The target was a LysR family transcriptional regulator from Pseudomonadota, possibly a single domain of it.

Target sequence: MEIDEDMTLKKIQTVLAFMRCGNLSKTAAEMQLSNVSVHKALHSLESALRCPLFKNEGRNLIPLKSAYVFEERAQKIVQDIFITVNKTREA

Starting nanobody, numbered sequentially along the chain: QVQLVESGGGSVQAGGSLRLSCAASGKTSNIFLLGWFRQAPGKEREGVAALNRVLGTTYYADSVKGRFTVSLDNAKNTVYLQMNSLKPEDTALYYCAASTNFGGYEGSAKDYDYWGQGTQVTVSA

The predicted pose of the binder on its target:
């Protein structure tokens, strides 16, 4: 399986922020985005992965087991990207 | 080793503004969180505002939302706290803090590894 080019860093960051915040509104506020933008980013990442990460229960988005697997791996990736940028700028 | 140096504290009348600065130096590549905390005499230290440098998220305590703004100059490794519409209850010693713990909560003092010495903010009625 190839890595989908629609899987962007911004979308990964948005999923990770959602996992920390627990709901769309808080995530949107903390990222200075609209609720619609956050929701679209989550859905877009699920599409790029061809794998659901969240389910609707009433008006709430609930993480599936896949979201926790994604979170665990993706946290390391974004940290390393951040460190890579900083180290490169110090060169 | 990370050093944090706050500046910009002082005395103002209620309704006034102050801008705090915190210069970070040393091994800052792994600093994921930068935040401001405050402590009034006889009270516990509380989180005021913070940035997650990796996710681009900001945290604000409910008591300061809409009045305070945290921002970062990455080139200078300097975090700012713009404080507007100041109230007497904002009087406190303000601390800059930094964390290497990506999993830590922005508002929780125990998740921060490095601390400045603090700068006093006093707001007169």
């Amino acid at each position: 399986m190839e890595i989908d080019e629609d899987m962007t860093l911004k979308k990964i960051q948005t999923v990770l922020a959602f996992m920390r915040c627990g709901n769309l509104s808080k995530t949107a506020a903390e990222m200075q985005l609209s609720n619609v933008s956050v929701h679209k980013a989550l859905h877009s990442l699920e599409s790029a992965l061809r794998c659901p990460l969240f389910k609707n229960e009433g008006r709430n988005l609930i993480p599936l087991k896949s979201a926790y697997v994604f979170e665990e791996r993706a946290q390391k990736i974004v940290q390393d990207i951040f460190i890579t940028v900083n180290k490169t700028r110090e060169a | 080793q990370v050093q944090l140096v706050e500046s910009g504290g002082g005395s103002v009348q209620a309704g006034g503004s102050l801008r705090l600065s915190c210069a970070a130096s040393g091994k800052t590549s792994n600093i994921f969180l930068l935040g401001w905390f405050r402590q009034a005499p006889g009270k516990e230290r509380e989180g005021v505002a913070a940035l997650n440098r990796v996710l681009g998220t900001t945290y604000y305590a409910d008591s300061v939302k809409g009045r305070f703004t945290v921002s970062l100059d990455n080139a200078k490794n300097t975090v700012y706290l713009q404080m507007n519409s100041l109230k007497p209850e904002d009087t406190a010693l303000y601390y800059c803090a930094a964390s290497t713990n990506f999993g830590g909560y922005e508002g929780s003092a125990k998740d921060y590894d490095y601390w400045g010495q603090g700068t006093q903010v006093t707001v007169s009625a």

All structures and effects described here were computed from models of the binding interface, not measured.

## Step 1: T57→I

T57, in the binder's CDR2, rested against target E30. With isoleucine in its place, predicted affinity fell. I57 kept that contact and also reached target M31, while binder E106 no longer sat near the like charge of E30. Both changes look favorable, so the contacts did not explain the loss. The starting design remained the incumbent, the best design so far.

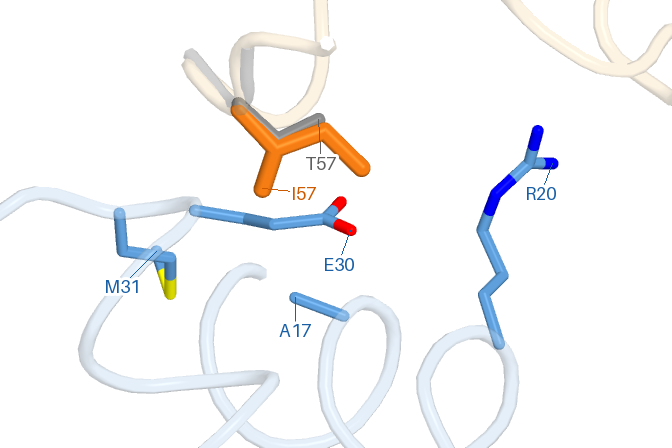
T57→I near target E30 and M31, with the old side chain in gray, the new one in orange and target residues in blue. Here and below, any dashes link polar atoms that lie close in one sampled model; the discussion ignores those that don't recur across predictions.

## Step 2: N30→H, F102→K, G103→A

In the binder, N30 of CDR1 grazed target I83, and G103 of CDR3 grazed target R20. Binder F102 lay against target Q75 and Q79 and hydrogen-bonded to R20 through its backbone. The variant ranked far lower and could not be placed reliably on the target. A lysine near R20 may have been repelled, but the substitutions could not be judged separately.

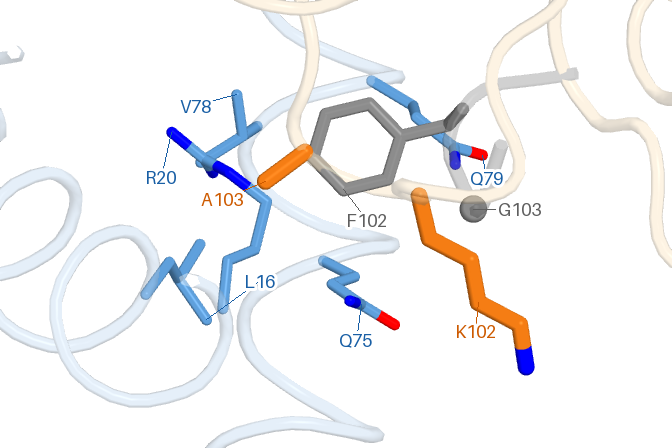
F102→K and G103→A with target R20, Q75, V78 and Q79.

## Step 3: G103→D

Binder G103, which only brushed target R20, was next changed alone. Predicted affinity was essentially unchanged, and the incumbent stayed. D103 lightly touched target R20 and Q75 but formed no salt bridge with the arginine, which may be why its charge brought no benefit.

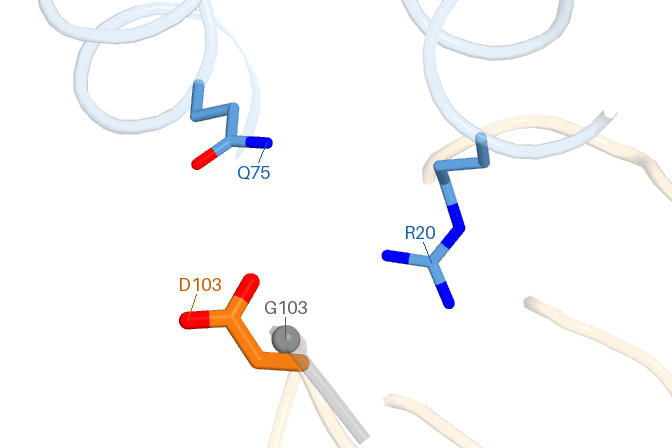
G103→D beside target R20 and Q75.

## Step 4: S29→Q, F32→L, V54→Y

Binder S29 hydrogen-bonded to target N86 and E90, and binder F32 covered target Q79, F82 and I83. Binder V54 touched target V78 and F82, with a backbone hydrogen bond to Q13. Computed binding went down sharply, leaving no dependable model of the complex. Shrinking one side chain and enlarging another around target F82 may have spoiled the fit to this hydrophobic patch.

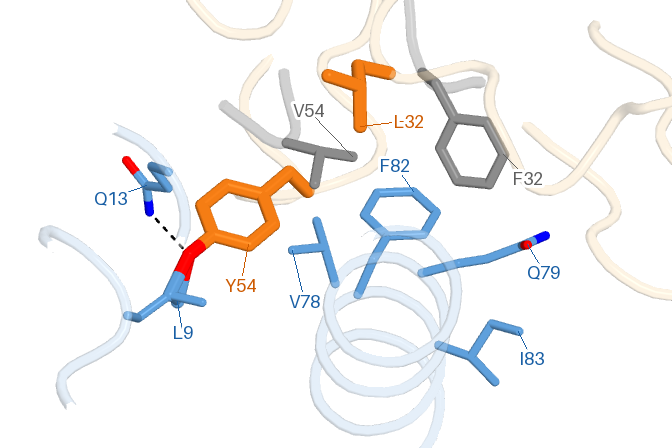
V54→Y and F32→L with target Q13, V78, Q79, F82 and I83.

## Step 5: F102→L

The ring of binder F102 lay along target Q75 and Q79, and its backbone bonded to target R20. Predicted affinity decreased with leucine. L102 preserved the hydrogen bond and the Q79 contact but lost Q75, suggesting that the broader aromatic side chain was needed to span this stretch of helix.

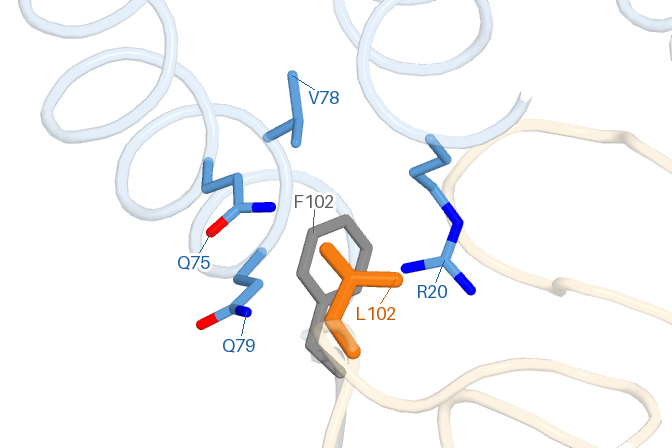
F102→L among target R20, Q75, V78 and Q79.

## Step 6: T57→S, T58→S, G104→N

Binder T57 leaned on target E30, while binder T58 made a backbone-to-backbone hydrogen bond with E30 and also bonded to target Q32. The backbone of binder G104 bonded to target R20. Predicted affinity fell steeply, and the binding geometry became uncertain. Serine lacks threonine's methyl group, and asparagine restricts the backbone more than glycine does. Either kind of change could have contributed.

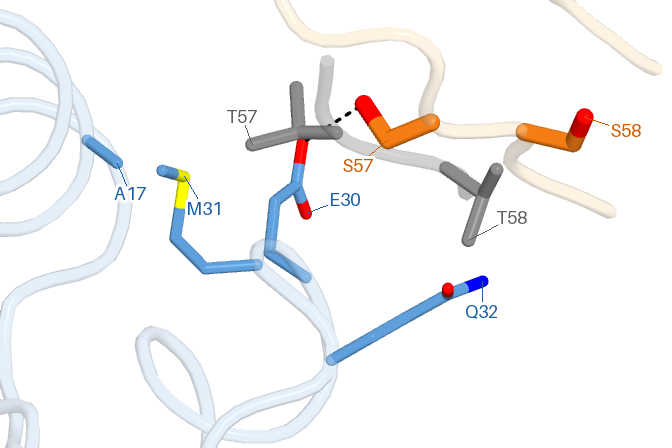
T57→S and T58→S near target A17, E30, M31 and Q32.

## Step 7: T57→N

This step changed only binder T57, the residue lying against target E30. The design ranked far lower, with no trustworthy placement on the target. Isoleucine, which branches at the β-carbon as threonine does, had cost less. The position therefore seemed to favor a compact, β-branched shape, with polarity alone being insufficient.

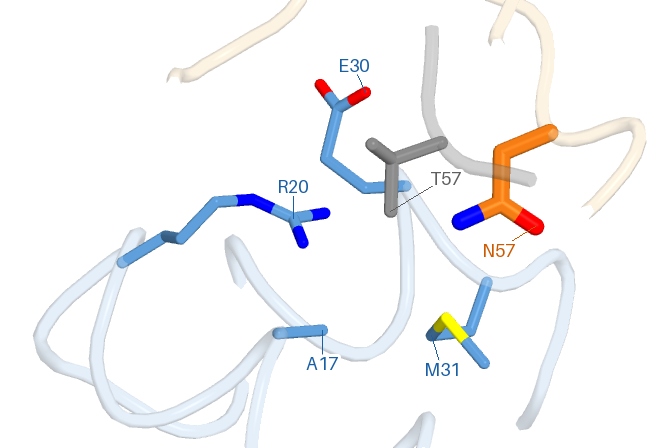
T57→N with target A17, R20, E30 and M31.

## Step 8: N30→H, V54→A, Y105→E

Binder N30 skimmed target I83, and binder V54 contacted target V78 and F82 while its backbone bonded to Q13. Y105, in the binder's CDR3, had no consistent contact. Predicted affinity rose, and this variant became the incumbent, carrying all three substitutions forward.

H30 now sat firmly against target I83. A54 kept the Q13 bond and the F82 contact but gave up V78, and E105 remained free of steady contacts. Elsewhere, binder F102 reached target V78 and binder L55 reached target R20. The smaller alanine may have let neighboring side chains settle closer, although no substitution could be credited individually.

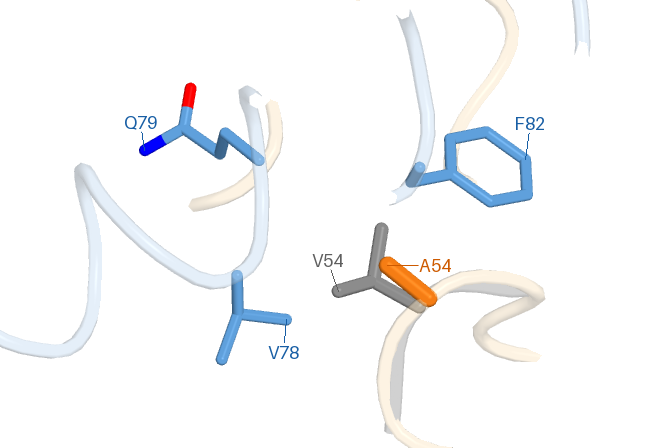
V54→A beside target V78, Q79 and F82.

## Step 9: S29→M, F32→Y, N52→Q

In the new incumbent, the backbone of binder S29 bonded to target N86, and binder F32 covered target Q79, F82 and I83. Binder N52, in CDR2, just reached target R20. Computed binding went far down, and no reliable complex emerged. Every replacement was larger than the original, so crowding was plausible, as was a cost for bringing tyrosine's hydroxyl onto a hydrophobic patch.

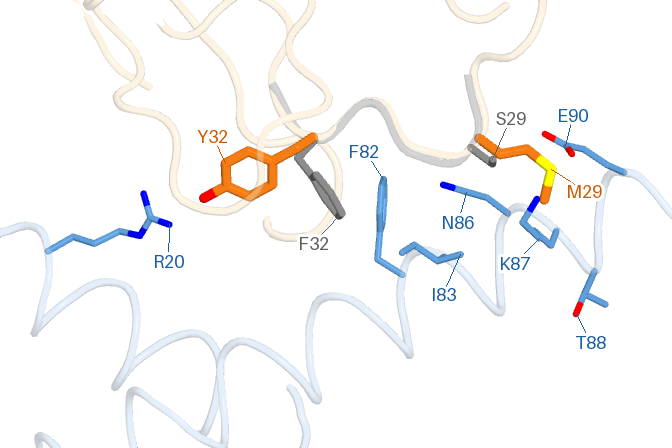
S29→M and F32→Y, overlaid on the incumbent's pose, with target F82, I83, N86 and E90.

## Step 10: F32→G, R53→H, T57→D

Binder F32 and R53 both pressed against target F82, with F32 also touching Q79 and I83. Binder T57 adjoined target E30. Predicted affinity decreased greatly, and the model gave no convincing orientation. Glycine removed the ring altogether, histidine shortened another partner of F82, and aspartate put a negative charge where it could repel E30. Their shares of the loss were unknown.

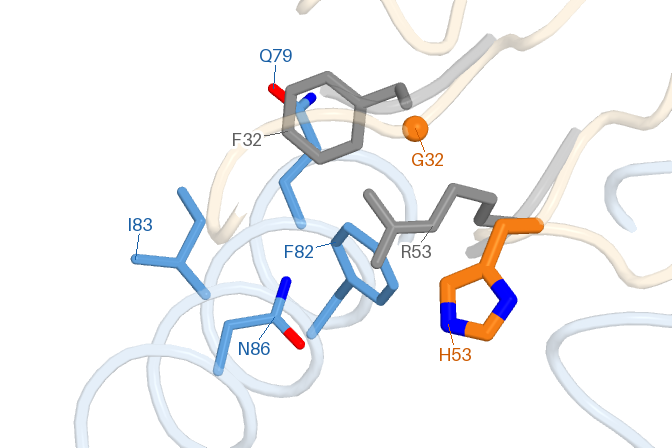
F32→G and R53→H, overlaid on the incumbent's pose, with target Q79, F82, I83 and N86.

## Step 11: I31→L, L55→P, T57→I

Binder I31 made slight contact with target F82, binder L55 nestled against target Q13, L16 and R20, and binder T57 met target E30. The variant ranked much lower and lacked a well-defined position on the target. T57→I had already been unfavorable alone, and proline may have added to the cost by removing leucine's reach and constraining CDR2.

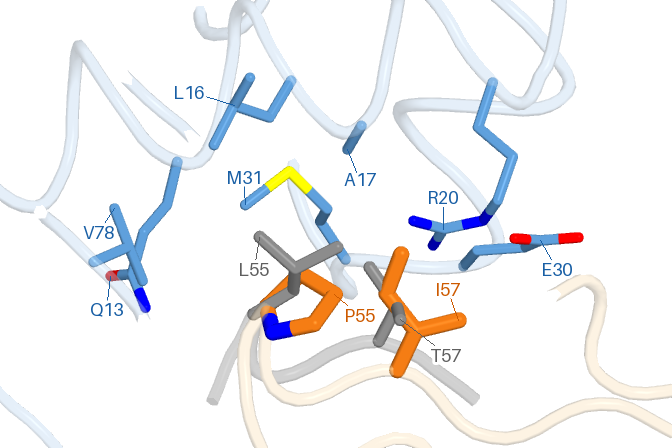
L55→P and T57→I with target Q13, L16, R20, E30 and M31.

## Step 12: G103→D

The substitution from step 3 was tried on the current incumbent, where binder G103 still only brushed target R20. This time predicted affinity fell sharply, and the complex could not be modelled with confidence. The binder now carried E105 as well as E106, so another acid may have overloaded CDR3 with negative charge, or the shifted contacts may have left less room. A substitution tolerated in one background was thus costly in another.

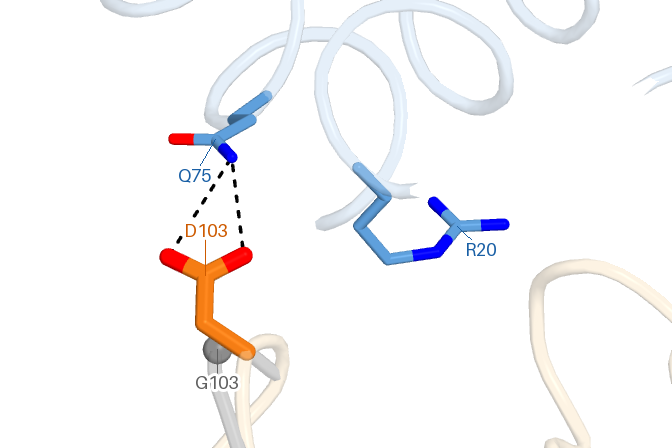
G103→D with target R20 and Q75.

## Step 13: E106→K

E106, in the binder's CDR3, lay close to target E30, pairing two negative charges. Predicted affinity increased with lysine, and the variant became the incumbent. K106 formed a salt bridge with E30. Binder T58 also gained a hydrogen bond to the E30 backbone, and the backbone of binder G103 bonded to target R20. Because this substitution was made alone, the gain could be assigned to it, most likely through turning repulsion into attraction.

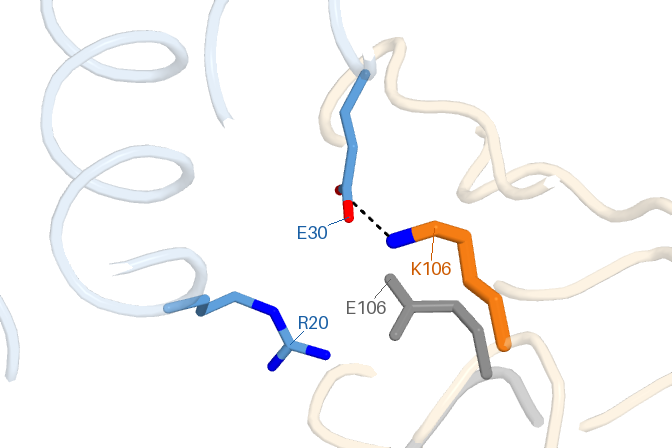
E106→K near target R20 and E30.

## Step 14: F32→N

Binder F32 still spanned target Q79, F82 and I83. With asparagine there, computed binding went down by a wide margin. N32 retained only a faint contact with F82, and binder T58 lost its newly gained bond to the backbone of target E30. A small polar amide apparently could not cover the patch, and its effect seemed to spread across the interface.

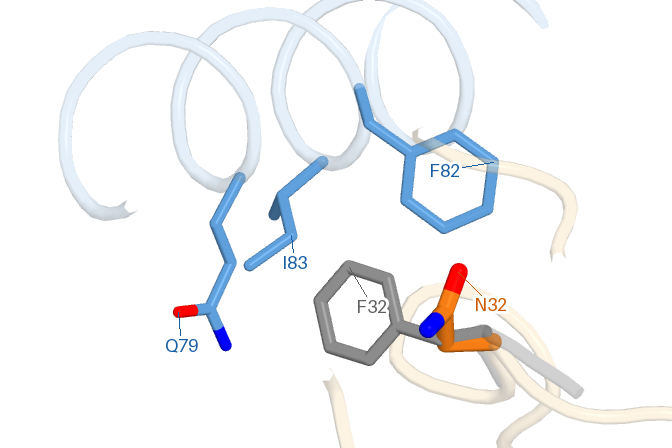
F32→N facing target Q79, F82 and I83.

## Step 15: I31→V, L55→I, F102→R

Binder I31 grazed target F82, binder L55 touched target Q13 and L16, and binder F102 lay across target Q75, V78 and Q79. The design ranked far lower, with no credible binding geometry. As in step 2, a positive charge replaced the ring at binder position 102, near target R20. That was a plausible cause, but it was never tested alone, and the two subtler substitutions may also have mattered.

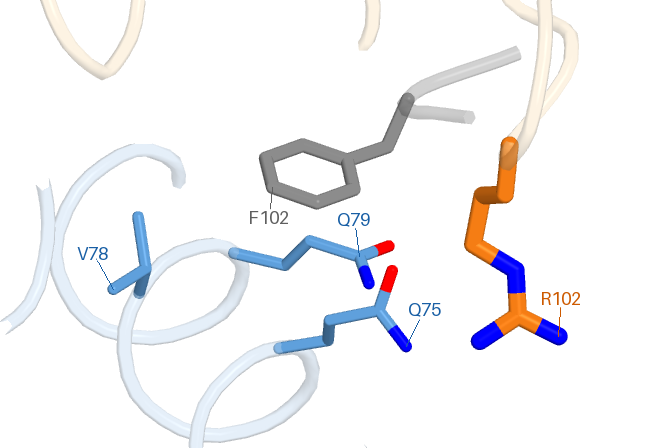
F102→R, overlaid on the incumbent's pose, with target Q75, V78 and Q79.

## Step 16: F32→L

Leucine alone replaced binder F32, the ring covering target Q79, F82 and I83. Predicted affinity fell a long way, and the binder's placement became unreliable. Taken with step 14, this suggested that hydrophobicity was not enough and that the patch favored the size and flat face of phenylalanine.

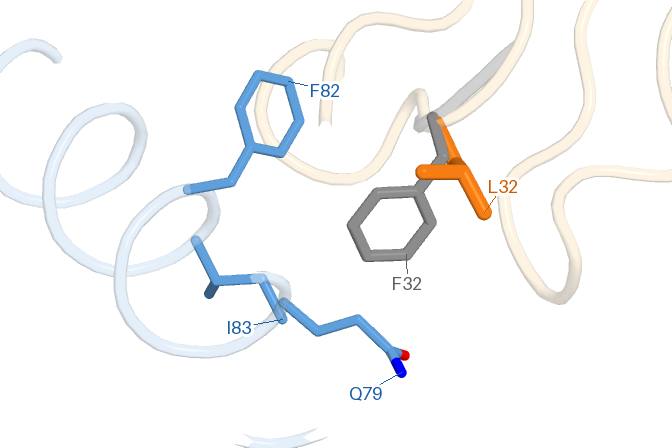
F32→L, overlaid on the incumbent's pose, with target Q79, F82 and I83.

## The resulting design

The best design was the incumbent from step 13, carrying N30→H, V54→A, Y105→E and E106→K. It ranked far higher than the start, and its interface was predicted with confidence.

Final sequence: QVQLVESGGGSVQAGGSLRLSCAASGKTSHIFLLGWFRQAPGKEREGVAALNRALGTTYYADSVKGRFTVSLDNAKNTVYLQMNSLKPEDTALYYCAASTNFGGEKGSAKDYDYWGQGTQVTVSA

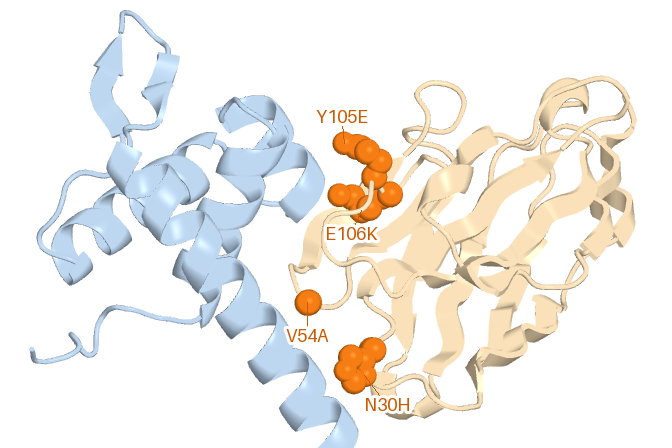
The whole final complex, with the target in pale blue, the binder in pale orange and the side chains that differ from the start as orange spheres.

## What the target favored

The predictions favored phenylalanine at two binder positions: 32, over target Q79, F82 and I83, and 102, over target Q75, V78 and Q79. Even leucine was a poorer choice at both. Around these rings, binder H30 met target I83, R53 and A54 met target F82, and L55 met target Q13 and L16. Histidine at 30 and alanine at 54 were supported only as part of a group with E105.

Near target E30, the predictions favored a positive side chain at binder position 106 and threonine at 57. Backbone hydrogen bonds completed the interface, linking binder S29 to target N86, A54 to Q13, T58 to E30, and both G103 and G104 to R20.

The choices to avoid were smaller or polar replacements for the binder's two interface phenylalanines, isoleucine or asparagine at 57, an acid at 106 beside target E30, and aspartate at 103 once the step 8 substitutions were present.